# A nanobody against a ketosteroid isomerase homolog

The target is a ketosteroid isomerase homolog from Actinomycetes. The binding site is a pocket rich in aromatic side chains, bordered by a helix and by loops. All structures and outcomes here come from computational prediction and have not been tested experimentally.

Target sequence: MTPQQAADRLLAAFAAHDTAGYFACFAGDATFLFHTTPGLLRSRSDYEQLWYGWESDGFRVLSCTSSDQDMRVYGDTAIFTHSVRTIVFSDGAEQTLTERETIVFRHDGDQWLAVHEHLSGDPS

Starting nanobody: QVQLVESGGGSVQAGGSLRLSCAASGNLRFIDMMGWFRQAPGKEREGVAALSVYDGTTYYADSVKGRFTVSLDNAKNTVYLQMNSLKPEDTALYYCAARLESRWKSPSPFGGMNYWGQGTQVTVSA

In silico complex, binder last:
């Protein structure tokens, strides 16, 4: 598996709202920094708990389009950056978001797992 | 998962007071808002009072402002609604609700609630 294949798998699972497939792309010790939450999520389990809670209220990812992708490999670490346009159903309505995202992958056996996601707002 | 259990409902004469309690349990780490809603027969459920767990900011519906006070006891994980100067129009089933942090956050302090209690009845007689 290449780092680009790992990024493609993660994005496809997210875009399809494939919860099991999406979280399988992350290491258990992955961390997450979202511009809309007040601090660092310190594990995959923390993010999963939020995600399941959102789902119970009707949250779904409806589409996700990635652009301006860049992948840089530094030994056992890869840094992926891209712009995303996401449409979700949340709080009874569709919402469109444009964001920039960094995902850090770690080489782990025969695969690359995401160990950090940083999501920021689009400056436009 | 989060569970919310309301108590303190009952019947009271107009002008009286009641205090509702909502005991929260489960994994509360990511709750950013807690509040109270009500639903009278034949009406839509409406937000009454809400409180930000992170900074204590409170929000009130215009119809209850000055009469109702929402508060949180962090040590007991319990949110309260003190209802003073009650009117017959306040008669409703009152629900406690809690909201998770979200990447897709509602702009309203009453929007996006993920967890709900069973409700407690408040009846105000003339």
């Amino acid at each position: 598996m290449t780092p680009q294949q790992a990024a493609d798998r993660l994005l496809a699972a997210f875009a399809a709202h494939d919860t099991a497939g999406y979280f399988a792309c992350f290491a258990g010790d992955a961390t997450f920094l979202f511009h809309t939450t007040p601090g660092l999520l310190r594990s995959r389990s923390d993010y999963e708990q939020l995600w399941y809670g959102w789902e119970s209220d009707g949250f779904r990812v409806l589409s996700c389009t990635s652009s301006d992708q860049d992948m840089r490999v530094y030994g056992d670490t890869a840094i992926f950056t891209h712009s995303v346009r996401t449409i979700v159903f949340s709080d009874g309505a569709e919402q469109t978001l444009t964001e920039r995202e960094t995902i850090v992958f770690r080489h782990d056996g025969d695969q690359w797992l995401a160990v950090h996601e940083h999501l920021s707002g689009d400056p436009s | 998962q989060v569970q919310l259990v309301e108590s303190g409902g009952g019947s009271v004469q107009a002008g009286g007071s009641l205090r509702l309690s909502c005991a929260a349990s489960g994994n509360l780490r990511f709750i950013d808002m807690m509040g109270w809603f009500r639903q009278a027969p034949g009406k839509e459920r409406e937000g009454v009072a809400a409180l930000s767990v992170y900074d204590g900011t409170t929000y009130y519906a215009d119809s209850v402002k000055g009469r109702f006070t929402v508060s949180l006891d962090n040590a007991k994980n319990t949110v309260y609604l003190q209802m003073n100067s009650l009117k017959p129009e306040d008669t409703a089933l009152y629900y406690c609700a809690a909201r998770l942090e979200s990447r897709w956050k509602s702009p309203s302090p009453f929007g996006g609630m993920n967890y709900w209690g069973q409700g407690t009845q408040v009846t105000v007689s003339a």

Numbering runs sequentially along each chain, not by an antibody scheme. Initially, the binder's CDR3 places Arg103 and Trp104 in the pocket, CDR1 meets the helix at target Asp46 and Leu50, and CDR2's Tyr54 rests on target Pro38. Each step edits the working design, the best so far, and is compared with it.

## The pocket and its rim

Step 1 combines R103V, W104Y, G111Y and G112P, which render the binder far less potent in the prediction. No reliable pose emerges. Binder Arg103 had packed against target Phe14, Phe34 and Trp54 and hydrogen-bonded to Tyr47. Valine lacks that reach and polarity, though the other edits may also contribute.

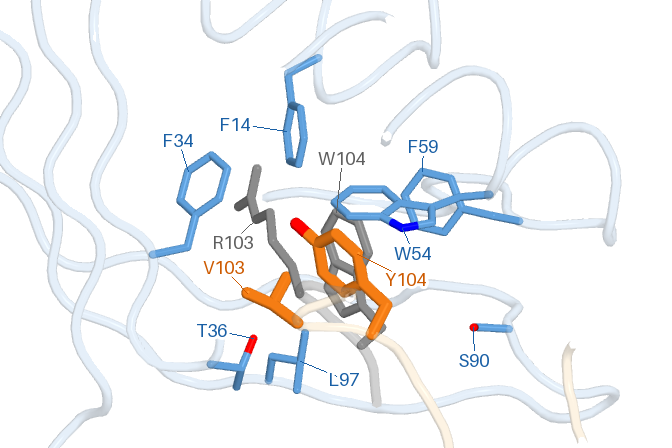
W104Y and R103V near target Phe14, Phe34 and Trp54, with old side chains gray, new ones orange and target residues blue. Each close-up shows one of several predicted models, with close polar atoms joined by dashes; the text goes by what most predictions agree on, which may be fewer bonds.

In step 2, with N27D, F30L, E101V and G111L, the computed verdict is impairment. Binder Asn27 had hydrogen-bonded to target Gln49, whereas aspartate sits near the like charge of Asp46, a plausible penalty. Binder Leu30 trades target Leu41 for Gln49, and although Val101 gains target Leu50, contacts with Trp54 and Asp91 disappear elsewhere.

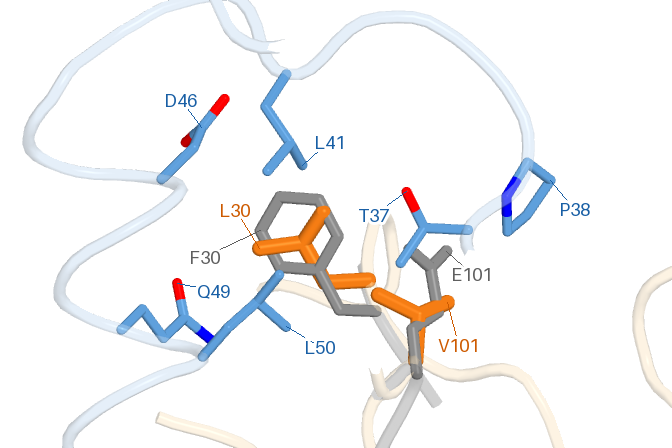
E101V and F30L beside target Thr37, Pro38, Leu41 and Leu50.

In step 3, the Y54H, S102V, R103I and S106M variant is predicted to bind far worse. The complex cannot be placed with confidence. Again a branched hydrocarbon replaces binder Arg103, but the edit at Ser102, whose backbone bonds to target Thr36, could also matter.

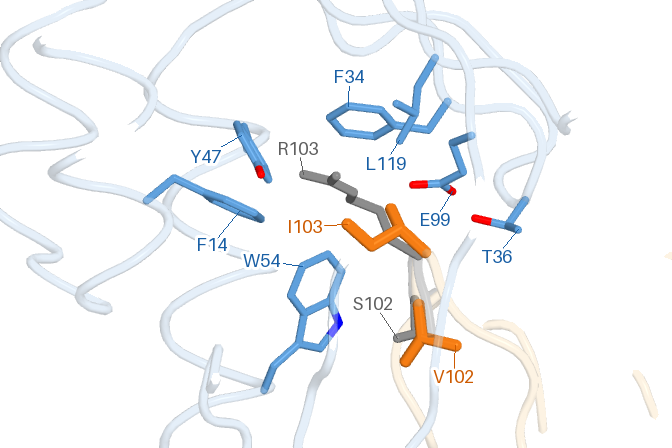
R103I and S102V near target Phe34, Thr36, Tyr47 and Trp54.

After E101I, S106I and N114Q in step 4, predicted affinity is about level with the working design, which is retained. Binder Ile101 keeps the packing on target Thr37 and Pro38 and the backbone bond to Trp54, and adds Leu50, so glutamate's charge seems dispensable. Binder Gln114 settles against target Asp57, while Ile106 only grazes Asp91.

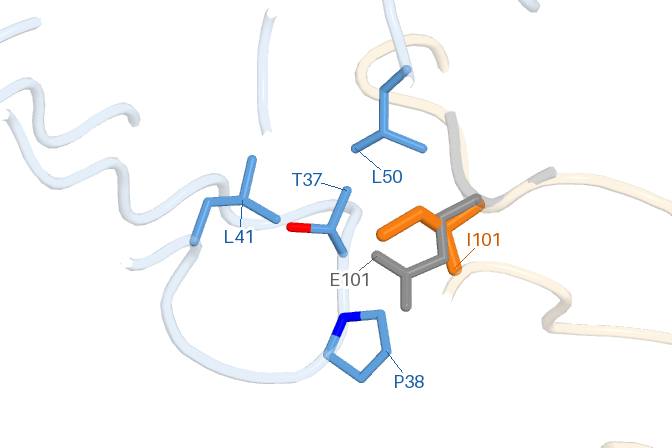
E101I among target Thr37, Pro38, Leu41 and Leu50.

## The helix face and CDR3

Step 5 makes R29G, L100V and S102I, and the target is expected to associate far less readily with this variant. Its pose is uncertain. Glycine cannot form binder Arg29's salt bridge to target Asp46, and valine has less reach than Leu100, which lay on target Leu50, Gly53 and Trp54.

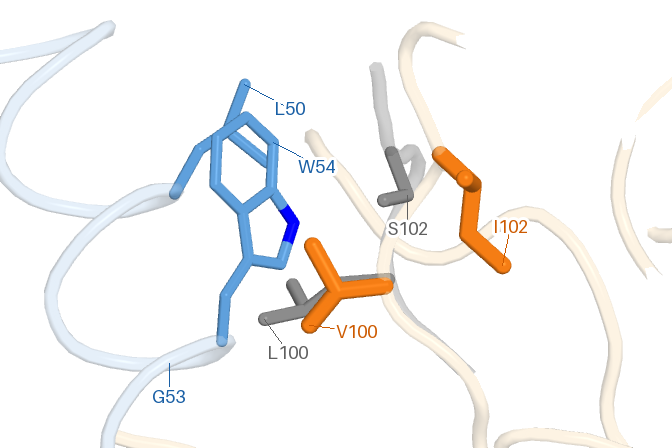
L100V and S102I, laid onto the working design's pose, near target Leu50, Gly53 and Trp54.

With F30N and S102L in step 6, the modelled complex binds far less tightly. No dependable arrangement appears. Polar asparagine probably suits target Leu41 and Leu50 less than binder Phe30 did, and leucine may crowd the space that Ser102 occupied.

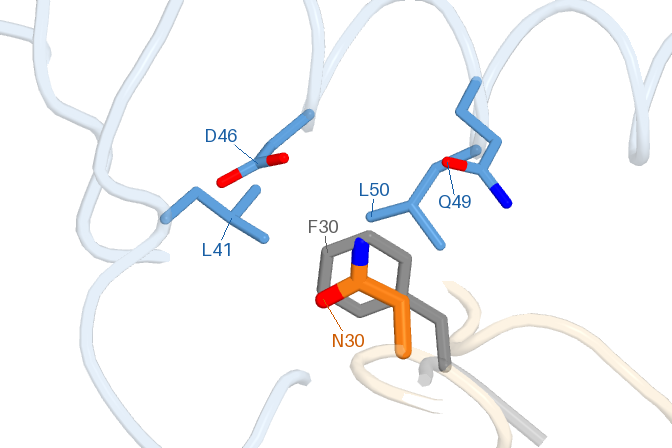
F30N facing target Leu41, Asp46, Gln49 and Leu50.

In step 7, Y54A and L100P leave predicted potency far lower. Docking is again uncertain. Alanine removes the binder ring that covered target Pro38, while proline replaces a helix-packing leucine and may distort CDR3.

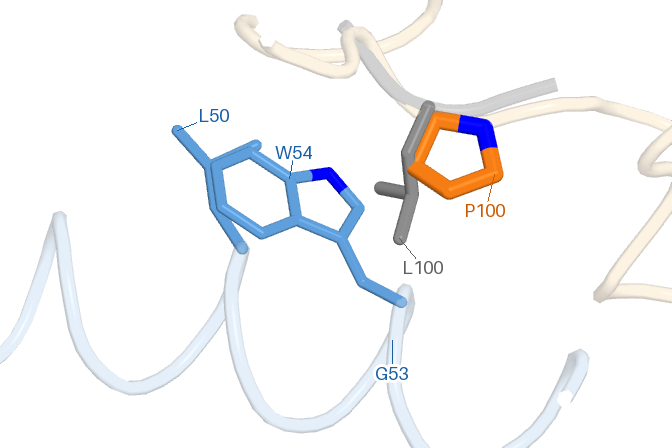
L100P beside target Leu50, Gly53 and Trp54.

For S102I, W104R, G111R and N114Y in step 8, the predicted verdict is severe impairment. No convincing pose remains. Binder Trp104 had filled a hydrophobic space among target Phe14, Trp54, Phe59, Val88 and Leu97, where a charge is probably costly. This variant also enlarges Ser102, as in steps 3, 5 and 6.

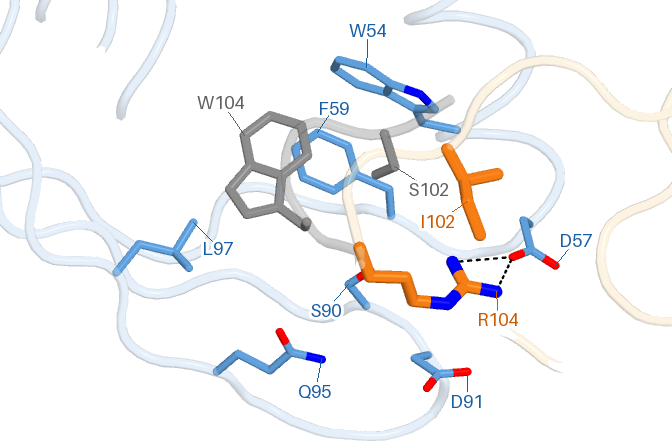
W104R and S102I near target Trp54, Phe59 and Leu97.

## CDR3 and its neighbouring loops

In step 9, the W104F, K105P, P107R and N114Q variant is predicted to bind better, and becomes the working design. Binder Phe104 loses target Phe14 but keeps the rest of tryptophan's packing. Positions 105 and 107 previously had no stable contact. Now Pro105 packs on target Leu97 and bonds through its backbone to Gln95, while Arg107 packs on target Asp91 and Ala93, with a backbone bond to Asp91. Gln114 again meets target Asp57. The broader interface may explain the gain, though no edit is isolated.

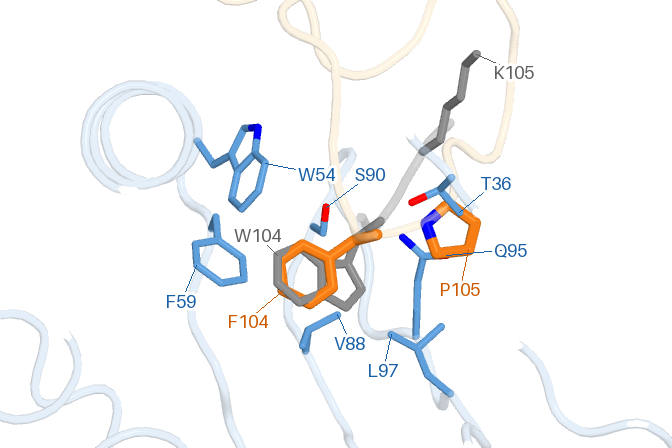
W104F and K105P beside target Trp54, Phe59, Gln95 and Leu97.

After F30W and G112Y in step 10, the binder shows a large loss of computed affinity. It has no well-defined pose. Tryptophan may overfill binder Phe30's place on the helix, or tyrosine may not fit where Gly112's backbone bonded to target Asp91.

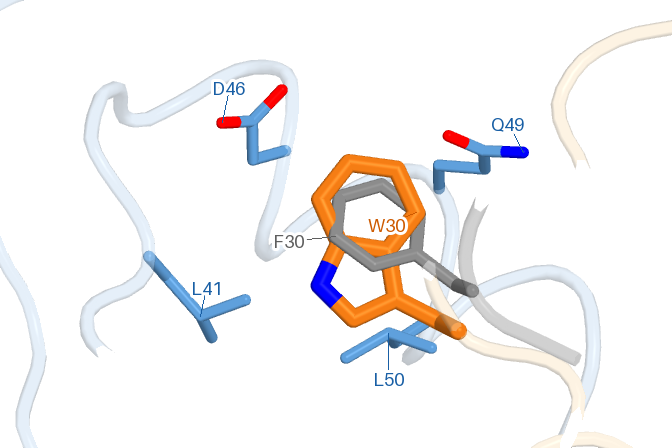
F30W against target Leu41, Asp46, Gln49 and Leu50.

With G111L and M113Y in step 11, association is predicted to come more readily, and both edits are carried forward. Binder Leu111 packs on target Asp91, which glycine only brushed, while Tyr113, like methionine, scarcely reaches Asp57. Binder Pro105 gains target Thr36, but hydrogen bonds to Gln95 and Asp91 are lost, so the contacts explain the gain only partly.

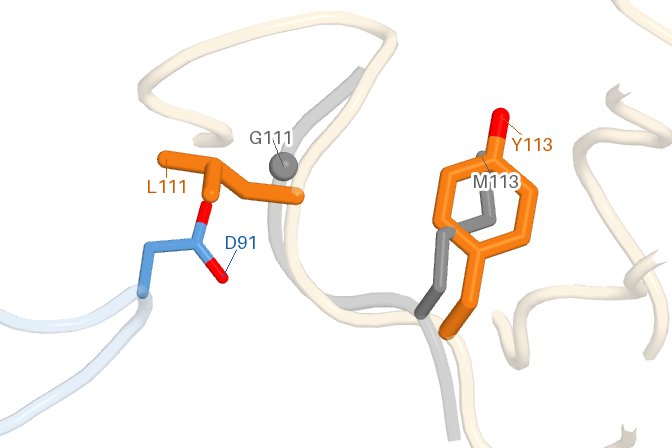
G111L and M113Y, with target Asp91.

Step 12 introduces R29D, F30V, E101Y and F104W, and the predicted complex is far weaker. Its geometry is unresolved. Aspartate at binder position 29 would face target Asp46 with repulsion in place of a salt bridge, and Val30 offers less packing surface. Tryptophan was accommodated at 104 earlier, making it a less likely cause.

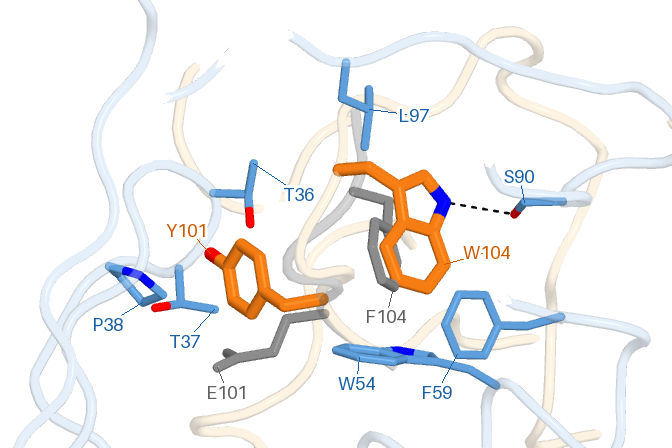
F104W and E101Y near target Thr37, Pro38, Trp54 and Phe59.

In step 13, N27R, R29M, Y54F and R103V sharply lower predicted potency. No trustworthy pose results. Binder Arg103 by now hydrogen-bonds to target Tyr22 and Tyr47 and pairs with Glu117. Replacing it and Arg29 with uncharged residues forfeits their salt bridges, a likely cause.

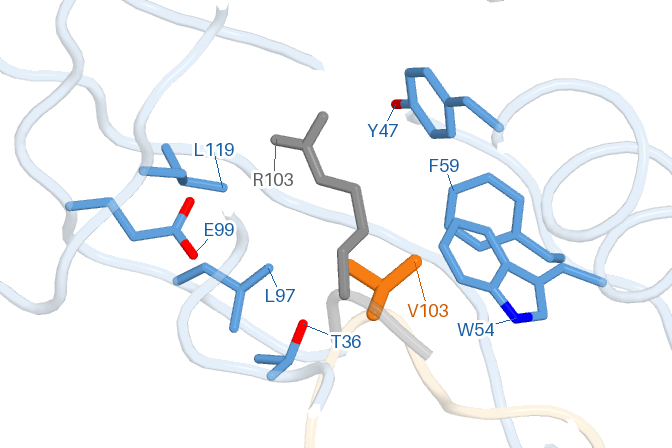
R103V near target Thr36, Tyr47, Trp54 and Leu119.

## Around target Asp91, Asp57 and Leu50

If S108N and G112S are introduced, as in step 14, the modelled verdict is impairment. Binder Ser112 hydrogen-bonds to target Asp57 and Asp91, which glycine hardly reached, and Ser106 regains a bond to Asp91. Asn108, like serine, only skims Asp91. However, binder Arg107 loses its packing on target Asp91 and Ala93 and its bond to the Asp91 backbone.

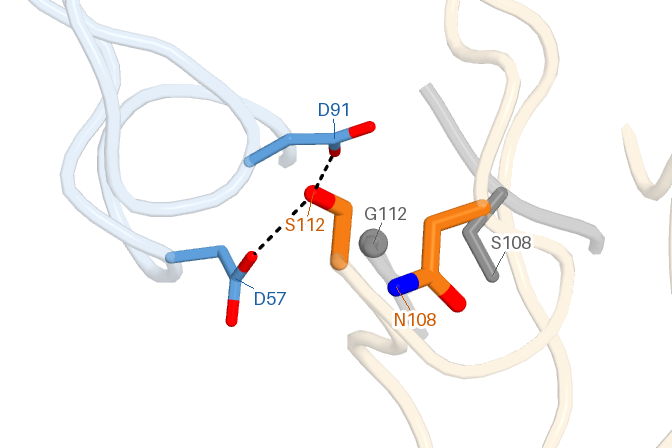
G112S and S108N near target Asp57 and Asp91.

In step 15, the F30L and S108N variant is expected to bind worse. Binder Leu30 keeps target Asp46, Gln49 and Leu50 but loses Leu41. Asn108 makes no lasting contact, and Arg107 again lets go of target Asp91. The repetition suggests that S108N unsettles this stretch of CDR3.

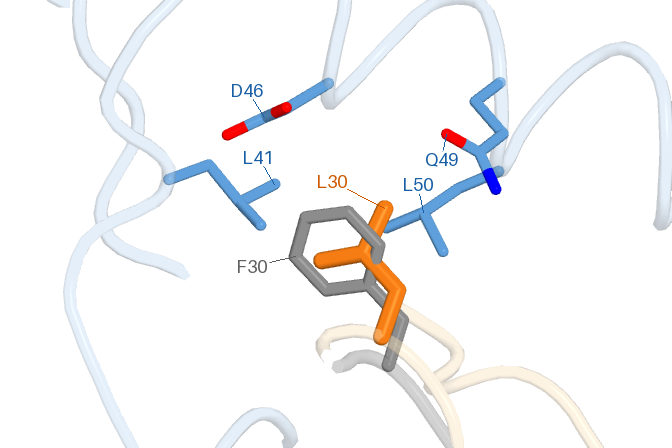
F30L beside target Leu41, Asp46, Gln49 and Leu50.

After M33F and G112S in step 16, predicted affinity is about unchanged, and the working design stands. Binder position 33 stays out of steady contact. Ser112 again bonds to target Asp57 and Asp91, this time with Arg107 undisturbed, which further implicates S108N. New hydrogen bonds evidently need not bring a net gain.

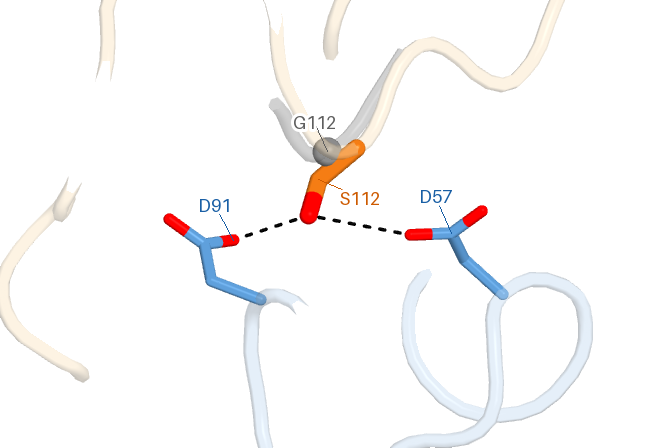
G112S with target Asp57 and Asp91.

Step 17 combines F30L, P109V and G112S, and the target is predicted to associate more readily with this variant, which is adopted. Binder Leu30 again gives up target Leu41, and Ser112 bonds to Asp91. Binder Glu101 regains target Pro38, while Pro105 exchanges Thr36 packing for its bond to Gln95. Val109, like the proline before it, has no steady contact. It may let the loop settle differently, but its contribution is not isolated.

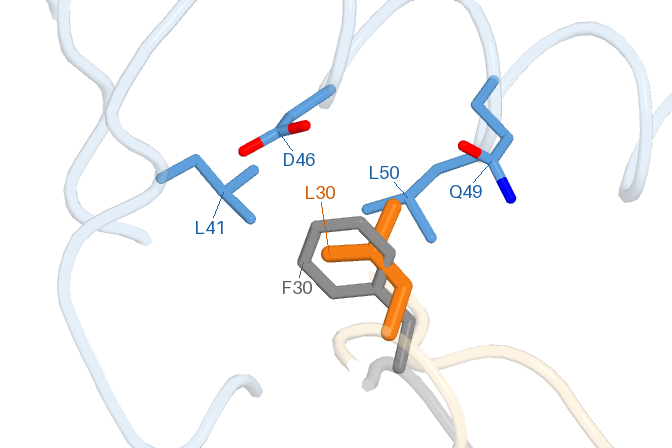
F30L near target Leu41, Asp46, Gln49 and Leu50.

## What this target wants

The step 17 design is the best overall, with a confidently modelled interface and far better predicted binding than the start. It carries F30L, W104F, K105P, P107R, P109V, G111L, G112S, M113Y and N114Q.

Final sequence: QVQLVESGGGSVQAGGSLRLSCAASGNLRLIDMMGWFRQAPGKEREGVAALSVYDGTTYYADSVKGRFTVSLDNAKNTVYLQMNSLKPEDTALYYCAARLESRFPSRSVFLSYQYWGQGTQVTVSA

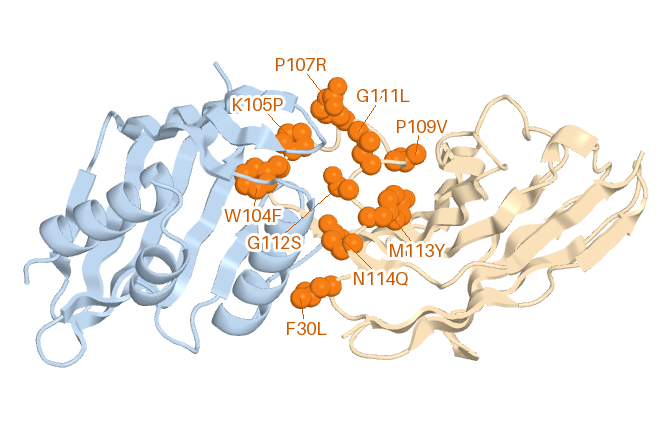
The whole final complex, with the target pale blue, the binder pale orange and side chains that differ from the start as orange spheres.

In the pocket, the predictions favor arginine at binder position 103, packing among aromatics while reaching target Tyr47 and Glu117, and phenylalanine or tryptophan at 104. Small Ser102 accompanies them, its backbone bonded to target Thr36. Along the helix, they favor Arg29 opposite target Asp46, leucine or phenylalanine at 30, and Leu100. Binder Tyr54 covers target Pro38, while position 101 tolerates glutamate or isoleucine. At the rim, the favored combination places Pro105 on target Leu97, Arg107, Leu111 and Ser112 around Asp91, and Gln114 at Asp57.

The predictions argue against acidic residues near target Asp46, short hydrophobic residues at binder position 103, larger side chains at 102, a charge at 104 and asparagine at 108. Because edits always come in groups, each of these preferences remains an inference.